The target is a bacterial DUF1330 domain-containing protein.

Target sequence: MPNDSRPKGYWVAHVDVHDMERYKDYINANGPVFAEYDARFLVRGGGREVREGQFRSRTVVIEFKDFETAKACYDSMAYQDAKALRDPVSAGDMQIIEGYGE

Starting antibody Fv, with heavy (HC) and light (LC) chains each numbered sequentially: VH: EVQLQQSGPDLVKPGASVKISCKTSGYDFAIKRLHWVKQSHGKSLEWIGGINLFFGIKSYNQKFKDKATMTVDKSSSTGYMELRSLTSEDSAVYYCTRYDLSVKKGILSFYWGQGTLVTVSS VL: DIQMTQTTSSLSASLGDRVTITCSASQGIFNSLNWYQQKPDGTVKLLIYYAKRLQSGVPSRFSGSGSGTDYSLTISNLEPEDIATYYCQQFQEASLTFGGGTKLEIK

The predicted pose of the binder on its target:
Amino acid sequence: MPNDSRPKGYWVAHVDVHDMERYKDYINANGPVFAEYDARFLVRGGGREVREGQFRSRTVVIEFKDFETAKACYDSMAYQDAKALRDPVSAGDMQIIEGYGE
Amino acid sequence: EVQLQQSGPDLVKPGASVKISCKTSGYDFAIKRLHWVKQSHGKSLEWIGGINLFFGIKSYNQKFKDKATMTVDKSSSTGYMELRSLTSEDSAVYYCTRYDLSVKKGILSFYWGQGTLVTVSS
Amino acid sequence: DIQMTQTTSSLSASLGDRVTITCSASQGIFNSLNWYQQKPDGTVKLLIYYAKRLQSGVPSRFSGSGSGTDYSLTISNLEPEDIATYYCQQFQEASLTFGGGTKLEIK
């Protein structure tokens, strides 16, 4: 197999936004960062129906080339600076996970 | 428009301390990170450390952790770096540089101070 | 820490030449790389950010390229004011590191 058979990397986040006006500053700041890592939004706070369990109100799923790229984006200085904008105005659970494969 | 103005040159004796200031303009909503950089005569640029101006979170180059102390006065948008126990090896030009993650103009804005010459001489 | 290497410390070229300065990182930095010009008077100016993006006010004869660990700064038509030392610098990590610099002299 070619080297692009590696599984994708994903951010999966569930977030309550306490102040949407301030949270938009984070959204604006993170967009250019995600572009540098070729991130692709698969879910971006879209409509949802909770069937089981409890989840924070906003779900985000972001796809990256691979698991290492997804981790590198999160750990980057630029992303951590953007994240600081959301920390006081949101509460969230976020994980970086490796995709299943094809 | 962001401007960085550093304090003037210092001539100091070995064993003394010096405190360099870097005044930044603006209270915009962008995240601001201030970095300090050393350049000895004829040598490359060397990172000393960085401080997040909003949260005060600091990181230091291990080489400088016992030499330099960074602080910030948020109300005046001024960063400081104190160098202590000065030796001739500390003679250099010291730059502050501001690294802004702009929410409206792009990912990155980057500004440099004019440099502060520190000369350690007996 | 991420080590940044500029293997060419000094470079001479003629006016009008195309000049390329290279920089490598000890690990992938995802285009989190700046190019700086330092004039002989000590003034430092950002030329290129995020590896390829031209800073406002910088002449279009400057360009950046590369990815992963290997990056380049190109000056397409060398002019007298381009006498300077050029540094690459990574910002993937908050522990910023600089290349050793490439001093450009005009013949």
């Amino acid at each position: 197999m070619p080297n692009d058979s590696r599984p994708k990397g994903y951010w999966v986040a569930h977030v309550d936004v306490h102040d949407m006006e301030r949270y938009k500053d984070y959204i604006n700041a993170n967009g250019p960062v995600f572009a540098e890592y070729d991130a692709r939004f698969l879910v971006r706070g879209g409509g949802r129906e909770v069937r089981e369990g409890q989840f924070r109100s906003r779900t985000v799923v972001i796809e990256f080339k691979d698991f290492e790229t997804a981790k590198a984006c999160y750990d980057s200085m630029a992303y951590q600076d953007a994240k600081a904008l959301r920390d006081p105005v949101s509460a969230g659970d976020m994980q970086i996970i490796e995709g299943y494969g094809e | 428009e962001v401007q960085l103005q550093q304090s003037g040159p210092d001539l100091v004796k070995p064993g003394a301390s010096v405190k360099i200031s870097c005044k930044t303009s603006g209270y915009d909503f962008a995240i601001k990170r201030l970095h300090w950089v050393k350049q000895s005569h004829g040598k490359s640029l060397e990172w000393i450390g960085g401080i997040n101006l909003f949260f005060g979170i600091k990181s230091y180059n291990q080489k400088f952790k016992d030499k330099a102390t960074m602080t910030v006065d948020k109300s005046s948008s001024t960063g400081y770096m104190e160098l202590r126990s000065l030796t001739s090896e500390d003679s250099a030009v010291y730059y502050c540089t501001r690294y802004d993650l702009s929410v409206k103009k792009g990912i990155l804005s980057f500004y440099w101070g004019q440099g502060t010459l520190v000369t350690v001489s007996s | 820490d991420i080590q940044m290497t500029q293997t060419t410390s000094s470079l001479s070229a003629s006016l009008g030449d195309r000049v390329t300065i290279t920089c490598s990182a000890s690990q992938g930095i995802f285009n989190s790389l700046n190019w700086y010009q330092q004039k002989p008077d000590g003034t430092v100016k950002l030329l290129i950010y995020y590896a390829k993006r031209l800073q406002s006010g910088v002449p279009s004869r400057f360009s950046g390229s590369g990815s992963g660990t290997d990056y380049s700064l190109t000056i397409s038509n060398l002019e007298p004011e381009d006498i300077a030392t050029y540094y690459c610098q990574q910002f993937q990590e908050a522990s910023l590191t600089f290349g050793g610099g490439t001093k450009l002299e005009i013949k």

All structures and binding effects here are computed predictions, not laboratory measurements.

## Round 1: HC 31 and 107

The HC mutations are I to M at position 31, which rests on target L85, and I to F at 107, which has no steady contact. The modelled variant seemingly binds about as well as the parent, which stays. M31 adds target D81 and F107 grazes target P32, but HC V103 loses target D25, so the changes may cancel.

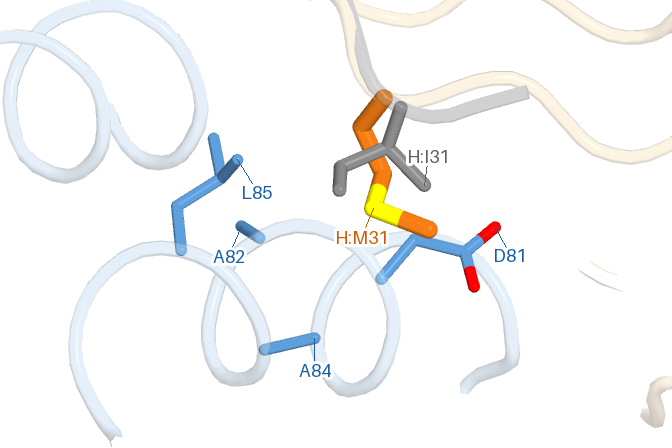
HC I to M at 31 near target D81 and L85, with old side chains gray, new ones orange and target residues blue. The close-ups each come from a single predicted structure, whose polar contacts are dashed; only those that persist from model to model count as bonds in the text.

## Round 2: LC 30 and 91

LC position 30, against target Y37, T69 and A72, goes from F to L, and 91, against target M77, from F to H. Predicted binding drops sharply, with no reliable pose. Both hydrophobic contacts may need a large, nonpolar ring.

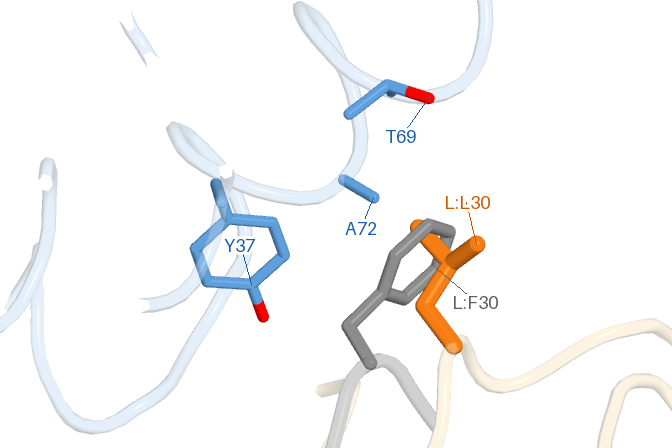
LC F to L at 30, with target Y37, T69 and A72.

## Round 3: HC 33, 99, 101 and 103

The HC takes R to K at 33, Y to P at 99, L to V at 101 and V to A at 103. R33 and Y99 touch target M77, R33 salt-bridges target D81, L101 meets target A29 and A82, and V103 meets target D25. Carrying these mutations, the binder is badly impaired in predicted binding. Its placement is uncertain, perhaps because so many contacting side chains shrink together.

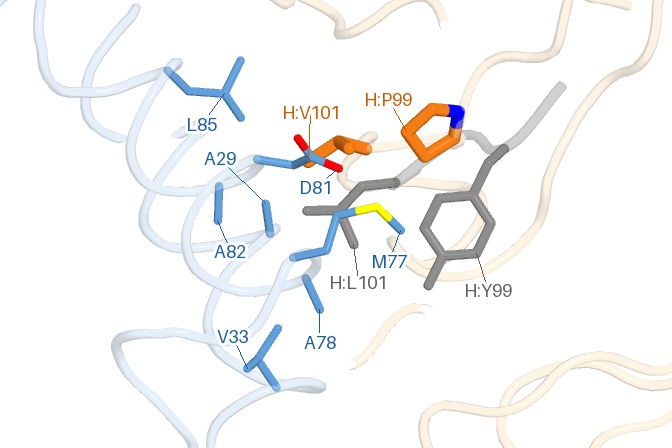
HC L to V at 101 and Y to P at 99, near target A29 and M77.

## Round 4: HC 29, 31, 99 and 107

HC I to T at 31 and Y to R at 99 alter contacts with target L85 and M77, respectively. HC F to Y at 29 and I to V at 107 alter residues without steady contacts. The predicted verdict is strongly unfavorable, and no dependable pose emerges. Polar or charged groups plausibly suit those hydrophobic partners poorly.

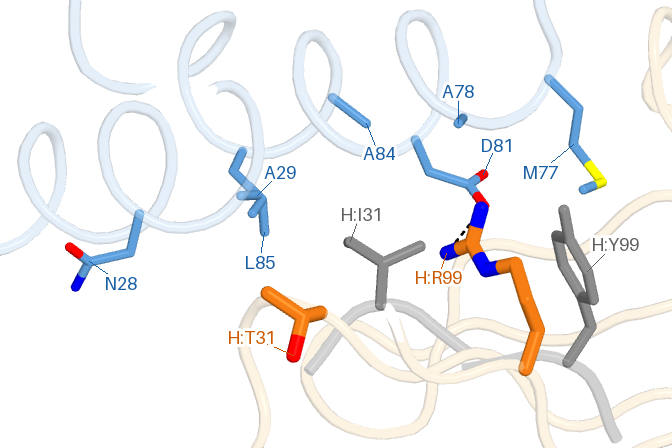
HC Y to R at 99 and I to T at 31, near target M77 and L85.

## Round 5: HC 30, 31, 108 and LC 53

The HC takes A to I at 30 and L to F at 108, both without steady contacts, and I to V at 31, on target L85. LC 53, salt-bridged to target E36, goes from R to K. The modelled variant is seemingly a stronger binder and becomes the parent.

I30 brushes L85, V31 meets target D81 and L85, K53 keeps the salt bridge, and F108 still has no steady partner. Fuller coverage of that target helix may help, though no single mutation can be credited.

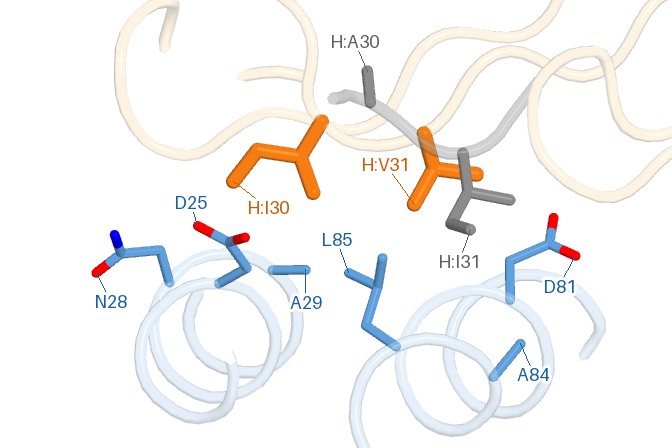
HC I to V at 31 and A to I at 30, near target D81 and L85.

## Round 6: HC 31 and LC 50

HC 31, on target D81 and L85, goes from V to M, and LC 50, against target E36, from Y to F. Predicted binding falls steeply. Both residues keep their partners, so contacts do not explain it. Since M31 was tolerated in round 1, the lost tyrosine hydroxyl is the likelier cause.

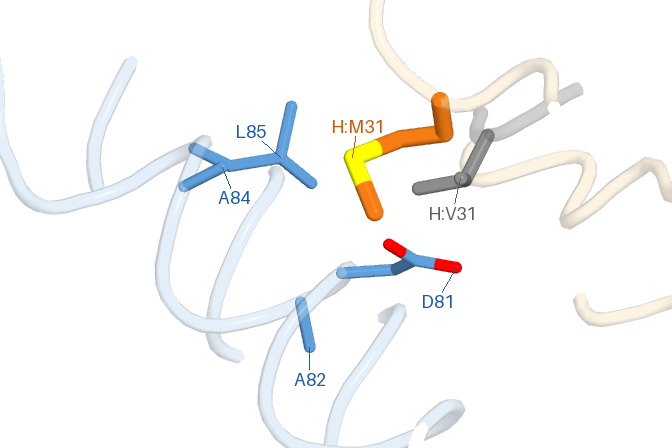
HC V to M at 31, with target D81 and L85.

## Round 7: HC 99 and LC 93

HC Y to F at 99 changes a ring lying on target M77 and D81, while LC E to P at 93 changes a residue skimming M77. With this pair, predicted binding is severely impaired and the pose is unreliable. Proline may distort the backbone beside LC Q92, which hydrogen-bonds to target Y37 and the backbones of A72 and M77.

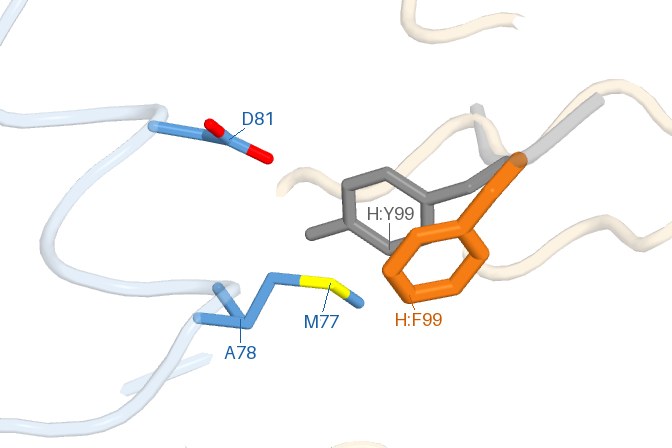
HC Y to F at 99, overlaid on the parent's pose, with target M77, A78 and D81.

## Round 8: HC 31 and LC 50

HC 31, touching target D81 and L85, goes from V to N, and LC 50, touching target E36, from Y to H. The computed verdict is very unfavorable, with no settled pose. Asparagine probably makes a poor partner for leucine, and histidine offers a smaller ring than tyrosine.

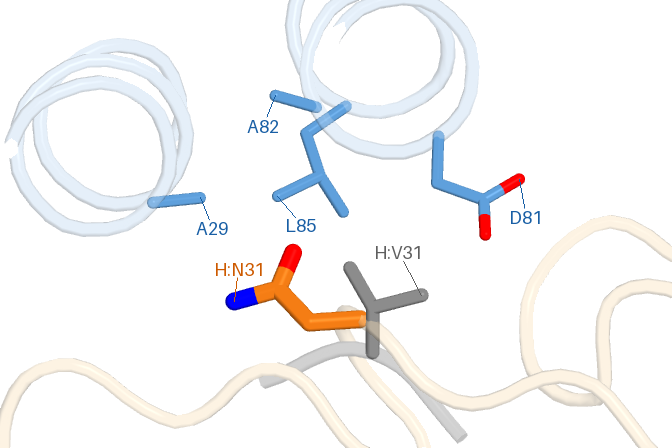
HC V to N at 31, with target D81 and L85.

## Round 9: LC 50 and 94

The LC takes Y to D at 50, against target E36, and A to T at 94, against target M77. The modelled variant appears to be a far weaker binder and cannot be placed reliably. Aspartate may repel E36, and branched threonine may crowd M77.

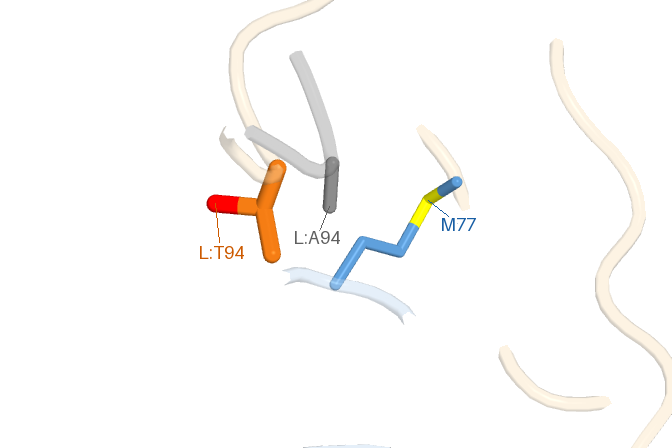
LC A to T at 94, with target M77.

## Round 10: HC 99, 101, 103 and LC 50

The HC takes Y to D at 99 (on target M77 and D81), L to S at 101 (on target A29 and V33) and V to I at 103 (grazing target N28, A29 and P32). LC 50, on target E36, goes from Y to L. Expected binding plummets, leaving no trustworthy pose. Likely costs include lost hydrophobic packing and an acid placed near D81.

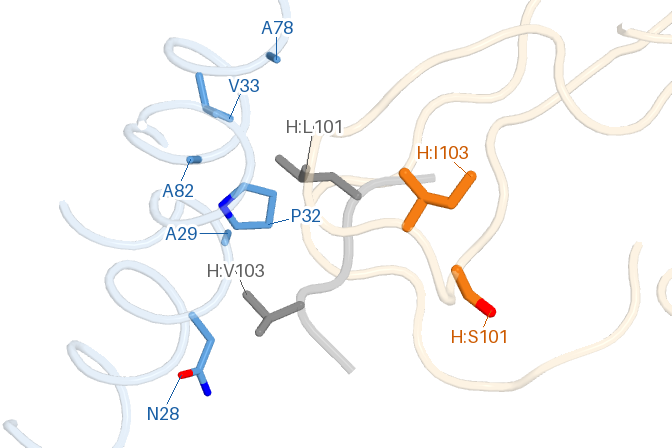
HC V to I at 103 and L to S at 101, overlaid on the parent's pose, near target A29, P32 and V33.

## Round 11: HC 30 and 99

HC 30, lightly touching target L85, goes from I to F, and HC 99, on target M77 and D81, from Y to F. Carrying both, the binder is impaired in predicted binding. F30 has no steady contact, while F99 keeps M77 and trades D81 for target A78. The ring at 30 may fit poorly, but the effects are not separated.

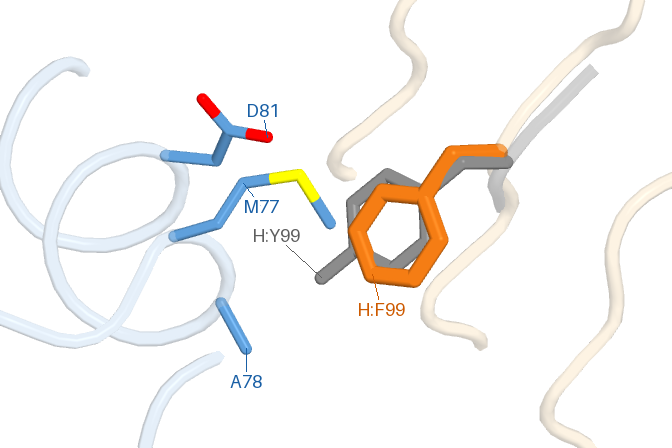
HC Y to F at 99, with target M77, A78 and D81.

## Round 12: LC 94 and 96

The LC mutations are A to Y at 94 and L to I at 96, both against target M77. The predicted verdict is unfavorable. Y94 keeps M77, reaches target Q80 and hydrogen-bonds to target D81, and HC R33 gains M77 packing, but I96 now only grazes M77. The added contacts may not repay a disturbed fit around the methionine.

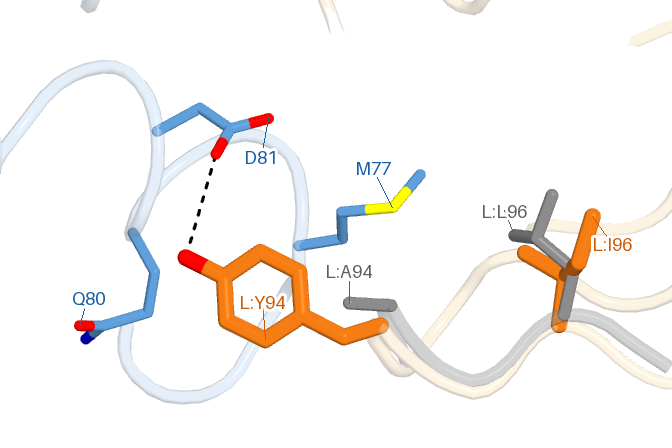
LC A to Y at 94 and L to I at 96, with target M77, Q80 and D81.

## Round 13: HC 103 and LC 50

HC 103, skimming target N28, A29 and P32, goes from V to P, and LC 50, on target E36, from Y to M. In the model, this is a much weaker binder. P103 loses A29, M50 keeps E36, and HC F108 gains target E36 and A78. These shifts hardly explain the drop; a constrained loop or the missing tyrosine might.

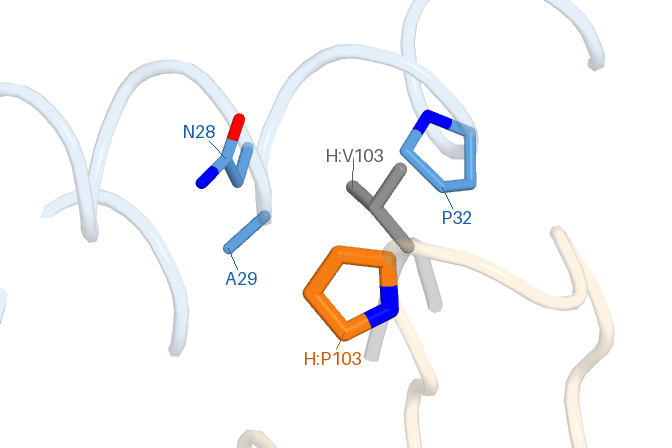
HC V to P at 103, with target N28, A29 and P32.

## Round 14: HC 101 and LC 50

HC L to F at 101 enlarges the residue on target A29 and V33, and LC Y to G at 50 removes the side chain on target E36. Predicted binding drops heavily, and the pose is uncertain. F101 may be too bulky, but every variant lacking Y50 has fared badly.

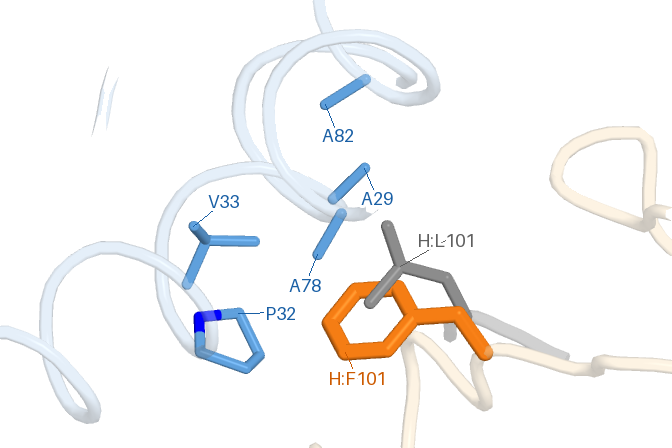
HC L to F at 101, with target A29, P32 and V33.

## Round 15: HC 55 and 101

HC 55, on target A84, goes from F to L, and HC 101, on target A29 and V33, from L to I. Carrying these, the binder is improved in predicted binding and becomes the parent.

L55 keeps A84, and I101 lightly touches target A29, P32, V33 and A78. HC R33 gains packing on target M77 and D81, and HC N52 gains a hydrogen bond to D81. The reshaped side chains may let the HC settle closer to that helix.

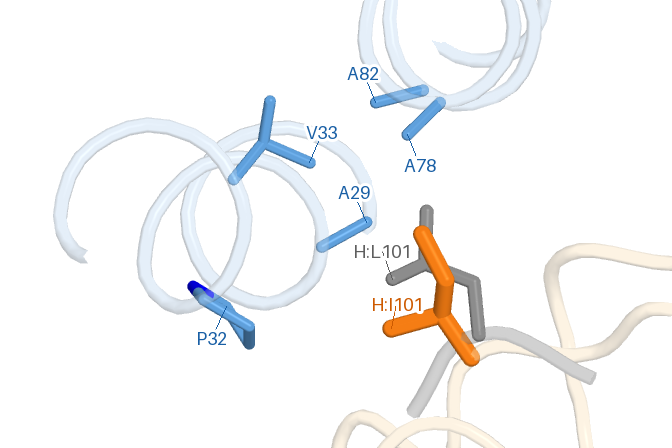
HC L to I at 101, with target A29, P32, V33 and A78.

## Round 16: HC 99 and 106

The HC takes Y to F at 99, on target M77, and G to F at 106, barely reaching target P32. The predicted verdict is favorable, and this becomes the parent. F99 covers M77 and target A78, while F106 packs against P32. Aromatic rings pair well with proline, making F106 a plausible contributor. The result also suggests that F99's companion mutations caused the losses in rounds 7 and 11.

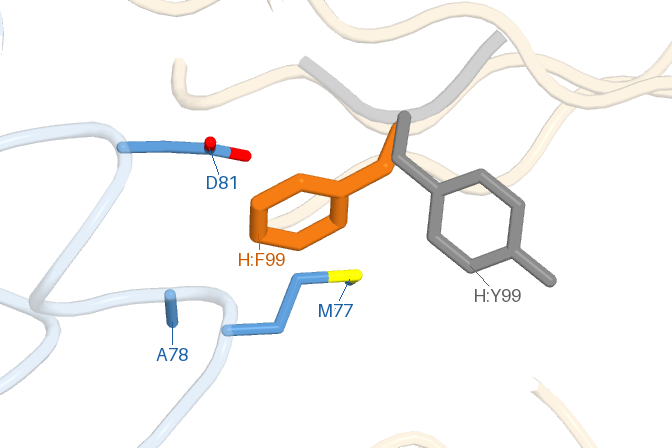
HC Y to F at 99, with target M77, A78 and D81.

## Round 17: LC 93 and 94

LC 93, grazing target M77, goes from E to I, and LC 94, packed against it, from A to L. The modelled variant is seemingly a weaker binder. Both keep M77 and I93 brushes target D75, but HC F54 loses target P88 and LC Q92 loses target S76. Extra bulk at 94 may shift the binder.

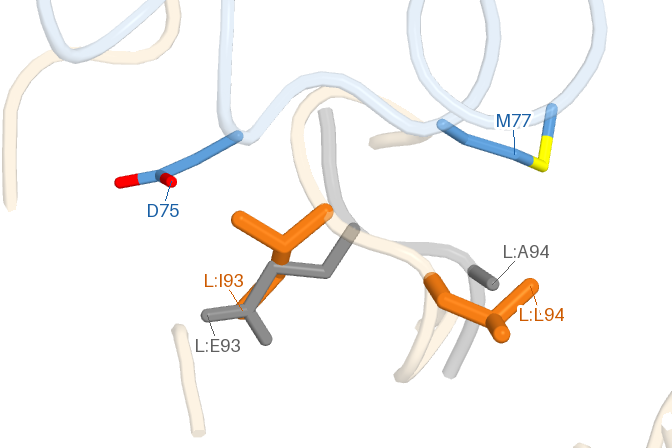
LC A to L at 94 and E to I at 93, with target D75 and M77.

## What the predictions favor

The best design is the round 16 variant, carrying the mutations of rounds 5, 15 and 16. It has a confidently modelled interface and far better predicted binding than the start.

Final sequence: VH: EVQLQQSGPDLVKPGASVKISCKTSGYDFIVKRLHWVKQSHGKSLEWIGGINLFLGIKSYNQKFKDKATMTVDKSSSTGYMELRSLTSEDSAVYYCTRFDISVKKFIFSFYWGQGTLVTVSS VL: DIQMTQTTSSLSASLGDRVTITCSASQGIFNSLNWYQQKPDGTVKLLIYYAKKLQSGVPSRFSGSGSGTDYSLTISNLEPEDIATYYCQQFQEASLTFGGGTKLEIK

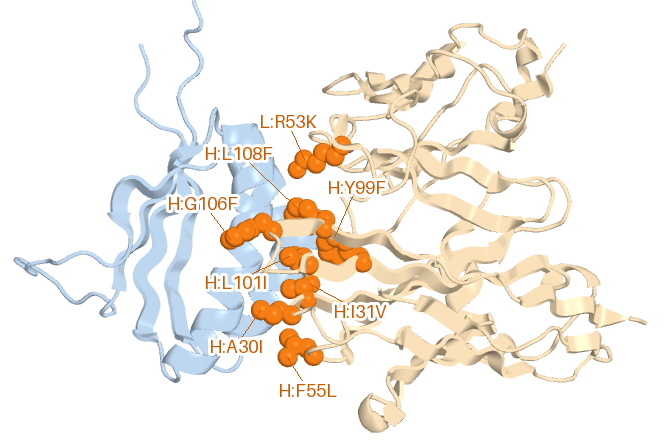
The final complex, with the target pale blue, the binder pale orange and mutated side chains as orange spheres.

The predictions favor surrounding target M77 with the rings of HC F99 and LC F91, beside a small LC A94. Target D81 takes a salt bridge from HC R33 and a hydrogen bond from HC N52. Farther along, target A84, L85 and P88 suit nonpolar HC I30, F54 and L55.

On the other helix, target P32 and V33 suit aromatic cover from HC F106 and F108, and target E36 suits LC Y50 with a positive charge at LC 53. Target Y37 takes packing from LC F30 and hydrogen bonds from LC S32 and Q92.

The predictions argue against replacing LC Y50, enlarging LC A94, putting polar residues at HC 31 or charges at HC 99, and introducing proline into the contacting loops. Each of these was tested only alongside other mutations, so the individual causes remain inferences.